# Interface mutations in a minibinder against a DUF3828 domain-containing protein

## The starting design

The starting design is a helical minibinder of 75 residues that rests its second and third helices against a DUF3828 domain-containing protein from Gammaproteobacteria. All structures and binding outcomes here are computed, not measured.

Starting binder: MTERERDRARIARLREILRGIVEHADDAEALREYGRELRELRREFYNVSDSEELHNLYIYVRRAGRRLFRAAAAQ

Target, possibly one domain of the full protein: METLEEELRTTALEFGARIVAREFEAAHALLSPQLASEISPGDLEHEFDEMIVHFDTEDAAPVPDALQKVDEDDFGVWVYMPIEGDGELEAINLALKKEDGQYRITDIEWGKVWKGA

Predicted starting complex, target first:
């Protein structure tokens, strides 16, 4: 398991915190210009609400100690950020790339991983 | 139709989409439509299916097309 750069980790967790606090404009501001042109703050709200539709609580939270790098490609470093609510687990998968000295989110994949038996 | 039968149909459709993004890699309109269809499929099954095969295939297809979908959106 590879450790994450502090600045990258901080950006990923800020995005997660904004999403679970339903601050979708603030979350949107963390996106790269290209991703921001493709999806709206309302799209973030829709995807989040669909992801957590089975949570029996309004209180969701990232699990910071379980944040981990899962891949790296030309979209950047991919991180898996678990989101929990009342014993249920989901996840937000983020690609992050440093642009002009600042990490930006270049892609988002909503949903937990599914392991084979 | 049972959910298991729906999952099999979705798996078959995902395989068709995977072939389609390869065959139409230079067709931005086709790629945008495939991207849209992938999003619609996810919305249909994500919260009702526990099929590991379906969920993993969806992720595979989305990742395989990621660069092409991004390029198509920019046109």
């Amino acid at each position: 398991m590879e450790t994450l750069e502090e600045e990258l980790r901080t950006t990923a967790l800020e995005f997660g915190a904004r999403i679970v606090a339903r601050e979708f404009e603030a979350a949107h501001a963390l996106l790269s210009p290209q991703l921001a042109s493709e999806i709206s703050p309302g799209d973030l709200e829709h995807e989040f609400d669909e992801m957590i539709v089975h949570f029996d609580t309004e209180d969701a939270a990232p699990v910071p100690d379980a944040l981990q790098k899962v891949d790296e490609d030309d979209f950047g470093v991919w991180v898996y950020m678990p989101i929990e609510g009342d014993g249920e687990l989901e996840a937000i998968n983020l690609a992050l790339k440093k642009e002009d000295g600042q990490y930006r989110i270049t892609d988002i994949e909503w949903g937990k991983v599914w392991k084979g038996a | 139709m049972t959910e298991r039968e729906r999952d099999r149909a979705r798996i078959a459709r995902l395989r068709e989409i995977l072939r389609g993004i390869v065959e139409h890699a230079d067709d931005a309109e086709a790629l945008r439509e495939y991207g849209r269809e992938l999003r619609e499929l996810r919305r249909e099954f994500y919260n009702v299916s526990d099929s590991e095969e379906l969920h993993n295939l969806y992720i595979y297809v989305r990742r395989a097309g990621r660069r092409l979908f991004r390029a198509a959106a920019a046109q």

On binder helix 2, Arg42 and Arg43 form salt bridges with target Glu47 and Glu50, while Tyr46 lies against target Glu90 and Gly111. Binder Asn47, in the following loop, meets target Val53 and His54. Helix 3 sets Glu52 and His55 against the target's C-terminal tail, then presents Arg62, Arg63, Arg66, Arg67 and Arg70 to an acidic surface around target Phe75 and Trp78. Each variant is made from the incumbent, the best design so far, and compared with it.

## Glu52Asn and His55Trp

With Glu52Asn and His55Trp, predicted affinity is lower. In the incumbent, Glu52 lies along target Lys115 and Gly116 and hydrogen bonds to the Ala117 backbone, while His55 packs against and hydrogen bonds to target Trp114. The variant cannot be placed reliably, and the effects of the shorter amide and the larger ring cannot be separated.

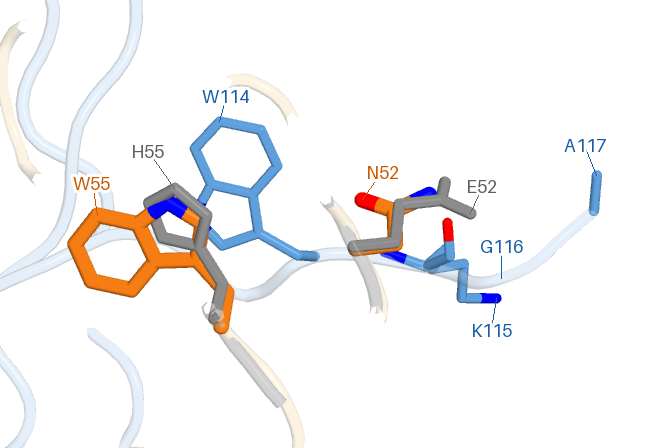
Glu52Asn and His55Trp laid onto the incumbent's pose near target Trp114 to Ala117, with old side chains gray, new ones orange and target residues blue. The close-ups each come from a single predicted structure, whose polar contacts are dashed; the text goes by what most predictions agree on, which may be fewer bonds.

## Asp50Leu and Arg70Tyr

Asp50Leu with Arg70Tyr leaves predicted affinity about unchanged, so the incumbent stays. In a shifted pose, binder Leu50 settles against target Trp114, which the loop aspartate only grazed. Binder Tyr70 keeps the packing against target Gln34, Glu38 and Phe75 but loses the salt bridges to Glu38 and Asp107 and the hydrogen bond to the Thr106 backbone. Added nonpolar contact may offset the polar losses.

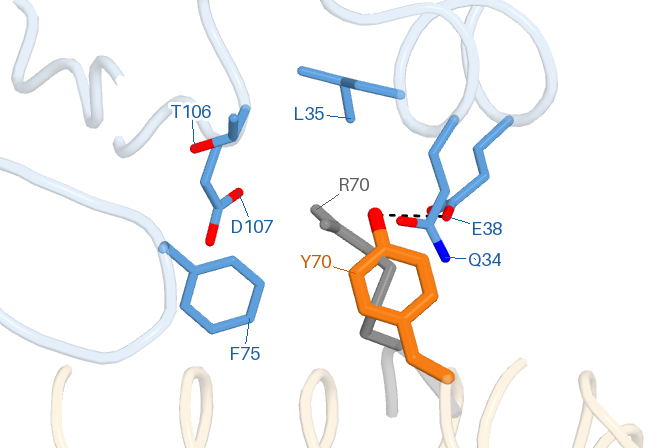
Arg70Tyr among target Gln34, Glu38, Phe75, Thr106 and Asp107.

## Asn47Asp

Asn47Asp is predicted to impair binding. The binder's asparagine hydrogen bonds to the backbone of target Glu50, and the variant has no dependable pose. Aspartate is similar in shape, but it probably suffers from lacking a side-chain hydrogen bond donor and from bringing negative charge to an acidic helix.

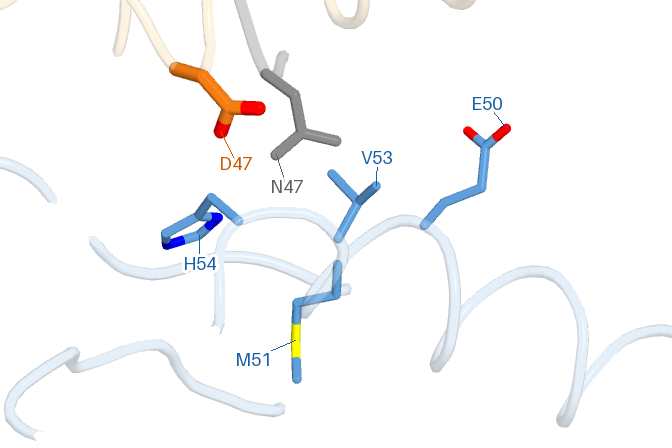
Asn47Asp beside target Glu50, Met51, Val53 and His54.

## Tyr46Phe

Tyr46Phe comes out behind in the prediction. Binder Tyr46 hydrogen bonds to target Glu90 and the Lys112 backbone. The variant's placement is uncertain, but since only the hydroxyl is removed, those bonds probably help anchor helix 2.

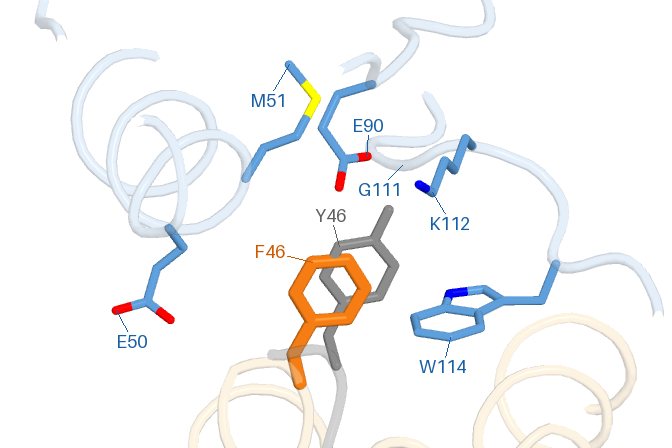
Tyr46Phe near target Glu90, Gly111, Lys112 and Trp114.

## Glu52Met and His55Trp

Pairing Glu52Met with His55Trp lowers predicted affinity. Methionine cannot reproduce the glutamate's polar contact with the target tail, and no trustworthy pose emerges. Both variants carrying binder Trp55 fall behind, which suggests that it fits poorly beside target Trp114, although both also give up binder Glu52.

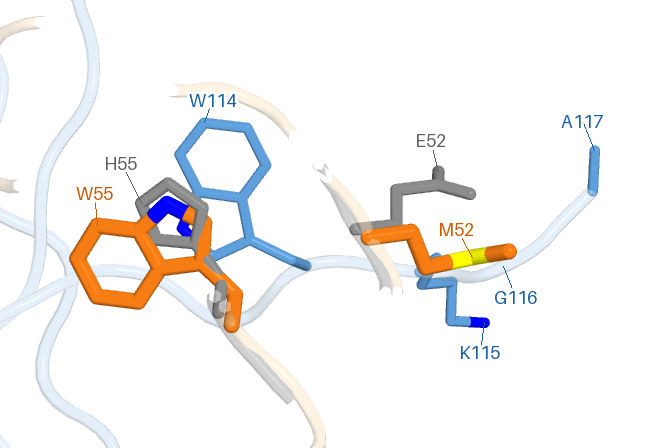
Glu52Met and His55Trp laid onto the incumbent's pose beside target Trp114 to Ala117.

## Phe69Tyr

Phe69Tyr increases predicted affinity greatly, and this variant becomes the incumbent. The phenylalanine on helix 3 has no consistent target contact, and the tyrosine only brushes target Glu38. Elsewhere, binder Arg63 gains a salt bridge to target Asp71 and replaces binder Arg66 against target Trp78. Binder Asp50 now rests on target Trp114, while binder Ala73 leaves target Glu38. The hydroxyl may act by adjusting how helix 3 sits, since its own contact does not explain so large a gain.

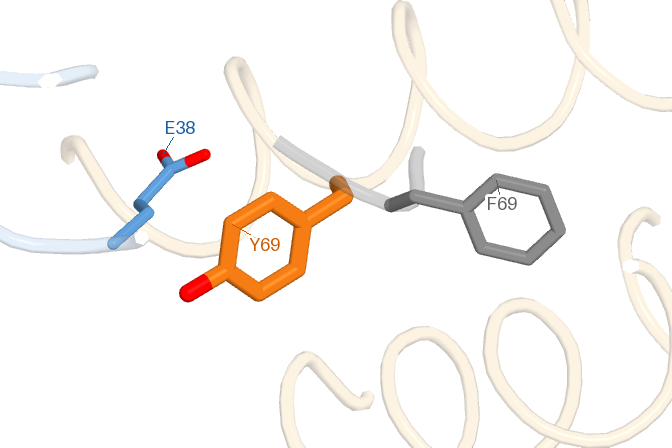
Phe69Tyr next to target Glu38.

## Arg63Ile

Predicted affinity decreases sharply with Arg63Ile. In the new incumbent, Arg63 bridges to target Asp71 and Glu109 and lies against Trp78. The variant yields no reliable pose, plausibly because a short, branched hydrocarbon offers neither the reach nor the charge to engage those carboxylates.

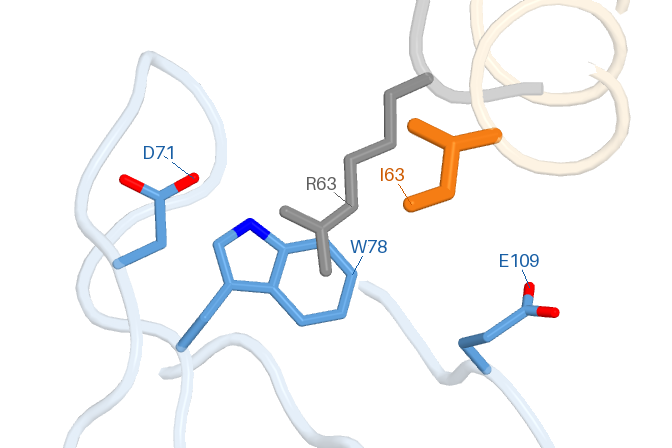
Arg63Ile with target Asp71, Trp78 and Glu109.

## Arg62Trp

The Arg62Trp variant has lower predicted affinity. Binder Arg62 pairs with target Asp107 and Glu109 and hydrogen bonds to the Ile108 backbone, whereas tryptophan retains only packing against Glu109. Binder Arg63 also leaves target Trp78. A new salt bridge from binder Arg67 to target Asp73 apparently does not make up for the polar contacts lost along this acidic strand.

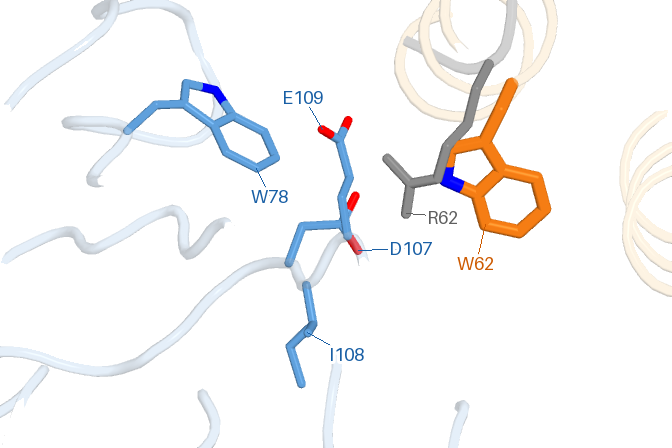
Arg62Trp beside target Trp78, Asp107, Ile108 and Glu109.

## Asp50Phe and Arg66Gly

Asp50Phe with Arg66Gly falls far behind in the prediction. In the incumbent, Asp50 touches target Trp114, and Arg66 pairs with target Glu38 and Asp107 while leaning on Phe75. Glycine removes that side chain and may destabilize helix 3, but the pose is unresolved and the phenylalanine could also contribute.

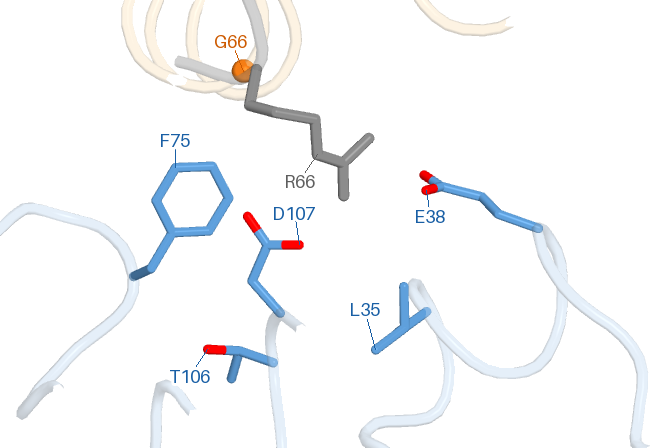
Arg66Gly near target Glu38, Phe75 and Asp107.

## Arg63Tyr and Arg66Lys

Together, Arg63Tyr and Arg66Lys are predicted to impair binding severely. Tyrosine removes the charge facing target Asp71 and Glu109. Lysine keeps the charge facing target Glu38 and Asp107 but lacks arginine's broad, flat hydrogen bonding group. Either change could matter, and the variant has no credible pose to inspect.

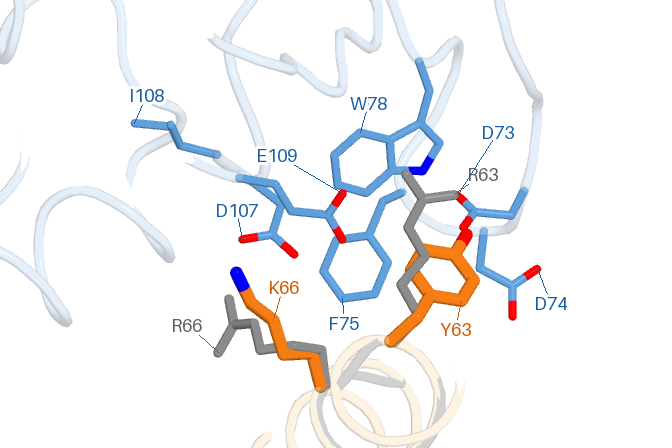
Arg63Tyr and Arg66Lys laid onto the incumbent's pose near target Phe75, Trp78, Asp107 and Glu109.

## Arg42Lys and Asn47His

With Arg42Lys and Asn47His, predicted affinity is higher, and both mutations join Tyr69 in the incumbent. Binder Lys42 keeps the hydrogen bond to the target Trp110 backbone and adds a salt bridge to Glu109. Binder Asn47 only skims target Val53 and His54 in the previous incumbent, whereas His47 packs against them and hydrogen bonds to the target Glu50 backbone. Binder Tyr46 also takes over from Asp50 against target Trp114. Histidine may suit the loop by combining a donor with a flat ring, though either mutation could account for the gain.

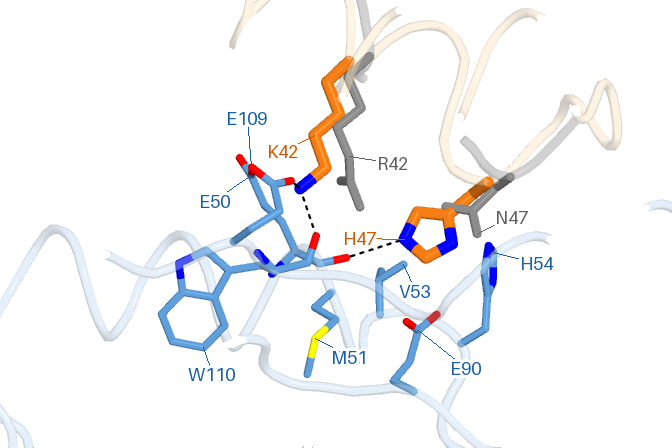
Arg42Lys and Asn47His with target Glu50, Val53, His54, Glu109 and Trp110.

## Arg63Leu and Arg70Met

Arg63Leu with Arg70Met gives much lower predicted affinity. The new side chains still touch target Trp78 and Phe75, respectively, but the salt bridges to target Asp71 and Glu38 disappear, as does the bond to the Thr106 backbone. Binder Tyr46 and His55 also leave target Trp114, while binder Tyr58 and Ile59 gain contacts. Nonpolar packing alone seems insufficient on this acidic surface.

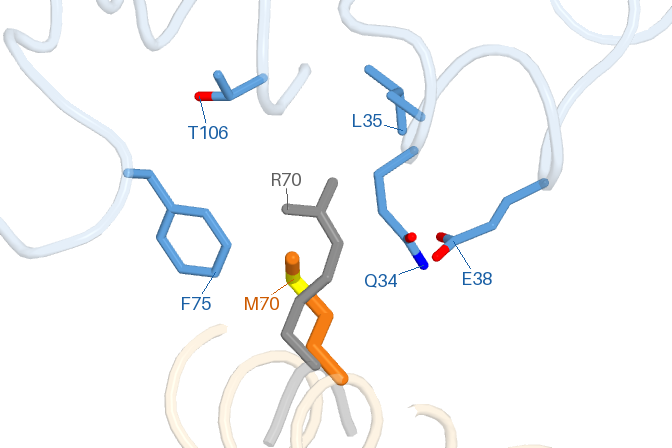
Arg70Met among target Gln34, Glu38, Phe75 and Thr106.

## Arg43Glu

Arg43Glu comes out roughly level in the prediction and is not carried forward. The salt bridge to target Glu50 is lost, and the new carboxylate sits near the like charges of target Glu47 and Glu50. However, it still packs against Glu50 and hydrogen bonds to target His46, while binder Arg39 pairs with target Glu47. These gains may balance the charge reversal.

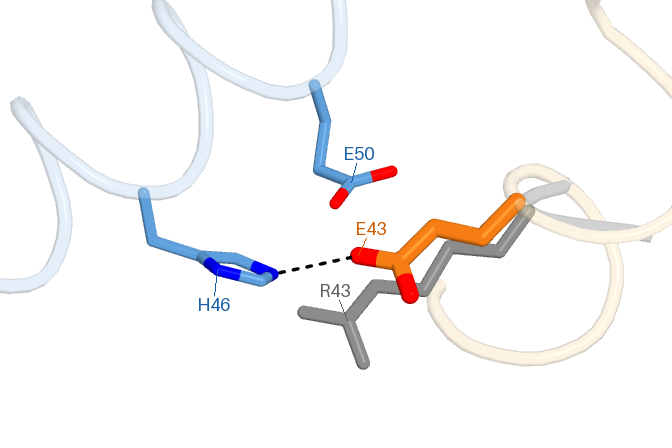
Arg43Glu beside target His46 and Glu50.

## Arg63Glu

Arg63Glu decreases predicted affinity steeply. The incumbent's arginine pairs with target Asp71 and rests on Trp78, and the variant cannot be positioned with confidence. Glutamate forfeits the salt bridge and is probably repelled by the nearby target aspartates.

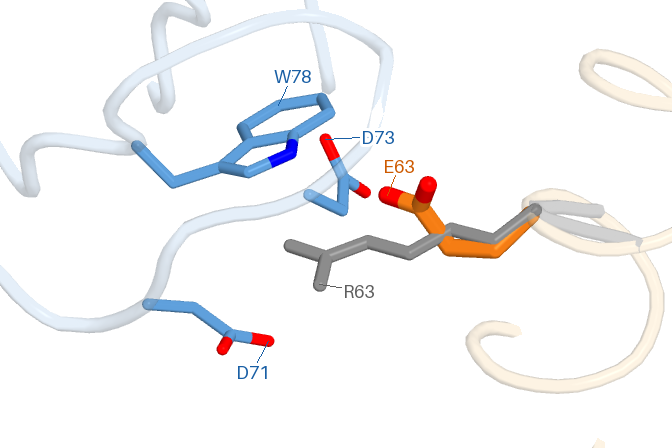
Arg63Glu laid onto the incumbent's pose near target Asp71, Asp73 and Trp78.

## Tyr46Gln and Arg63Val

The variant with Tyr46Gln and Arg63Val comes out far behind in the prediction. Binder Gln46 only grazes target Trp110 to Val113, without the tyrosine's hydrogen bonds or ring packing. Binder Val63 touches target Phe75 in place of Asp71 and Trp78. The binder shifts, and its His47 trades target Glu50 and Val53 for Glu90, suggesting that the replaced residues help hold the original pose.

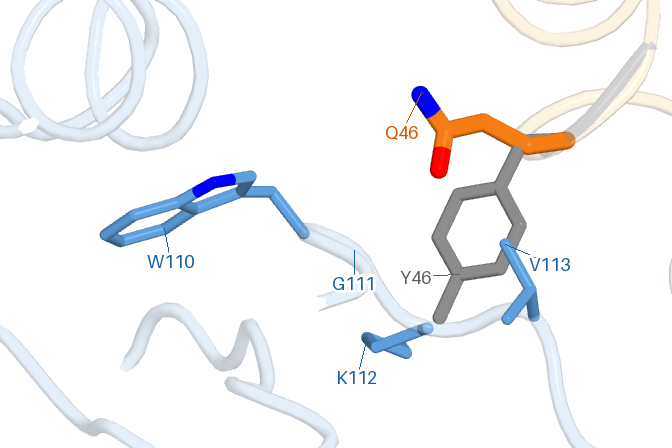
Tyr46Gln near target Trp110 to Val113, with the old binder laid onto the new pose.

## Tyr46Phe in the updated incumbent

In this background, Tyr46Phe makes predicted affinity much lower. The ring still meets target Gly111 but loses its packing against Glu90 and Trp114, along with the hydrogen bonds to Glu90 and the Lys112 backbone. Binder Asp50 returns to target Trp114. As in the earlier variant, the hydroxyl matters to the prediction, perhaps because its bonds also position the ring.

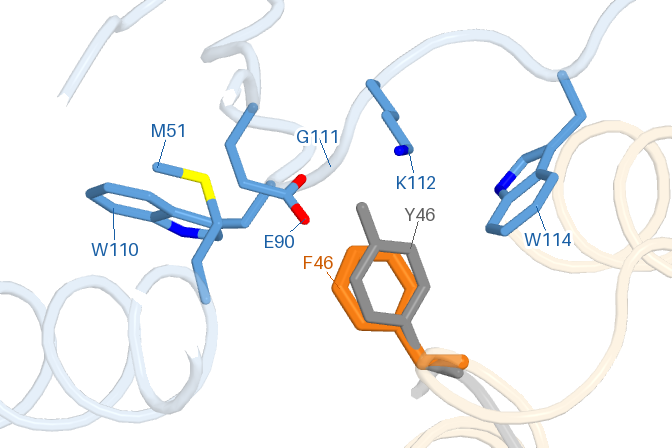
Tyr46Phe among target Glu90, Gly111, Lys112 and Trp114.

## Arg62His and Arg66Met

Arg62His with Arg66Met is predicted to impair binding greatly. Binder His62 scarcely reaches the target strand from Asp107 to Glu109. Binder Met66 stays on target Phe75 but cannot pair with Glu38 or Asp107. New contacts from binder Arg63 to target Asp73 and from binder Arg67 to target Phe75 appear unable to replace the lost salt bridges.

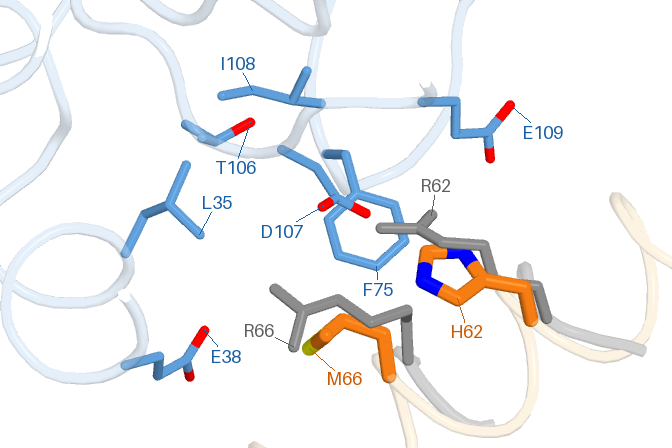
Arg62His and Arg66Met near target Glu38, Phe75, Asp107 and Glu109.

## The final design: Arg42Lys, Asn47His and Phe69Tyr

The best design carries Arg42Lys, Asn47His and Phe69Tyr. Its predicted affinity is far higher than that of the starting design, and its interface is modelled with confidence.

Final binder: MTERERDRARIARLREILRGIVEHADDAEALREYGRELRELKREFYHVSDSEELHNLYIYVRRAGRRLYRAAAAQ

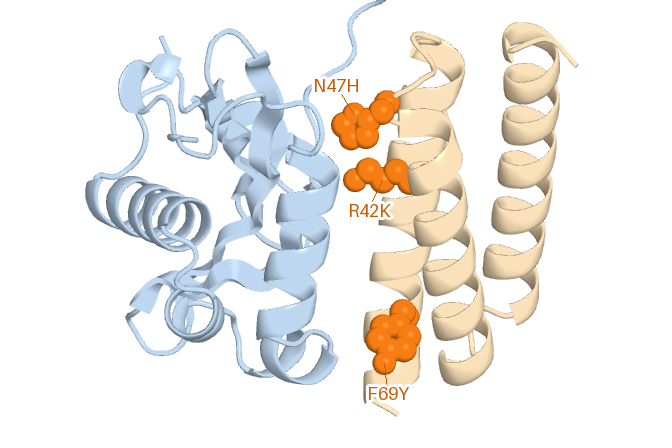
The whole final complex, with the target pale blue, the binder pale orange and the side chains that differ from the start as orange spheres.

## What the target wants from a binder

The predictions favor long, positively charged side chains on binder helix 3 that pair with carboxylates while packing against the surface. Arg63, facing target Asp71 and Trp78, has the clearest support, followed by Arg62 along target Asp107 to Glu109. Binder Arg66 and Arg70 appear to serve similarly around target Glu38 and Phe75, but neither is mutated alone, and one variant with Tyr70 holds level. Tyrosine is strongly favored over phenylalanine at binder position 69, despite little direct contact.

Elsewhere on the binder, the predictions favor Tyr46 with its hydroxyl intact, and the combination of Lys42 with His47, while position 43 tolerates either charge. They argue against acidic residues at positions 47 and 63, against uncharged replacements for Arg62 or Arg63, and against replacing the Glu52 and His55 pair with asparagine or methionine plus tryptophan.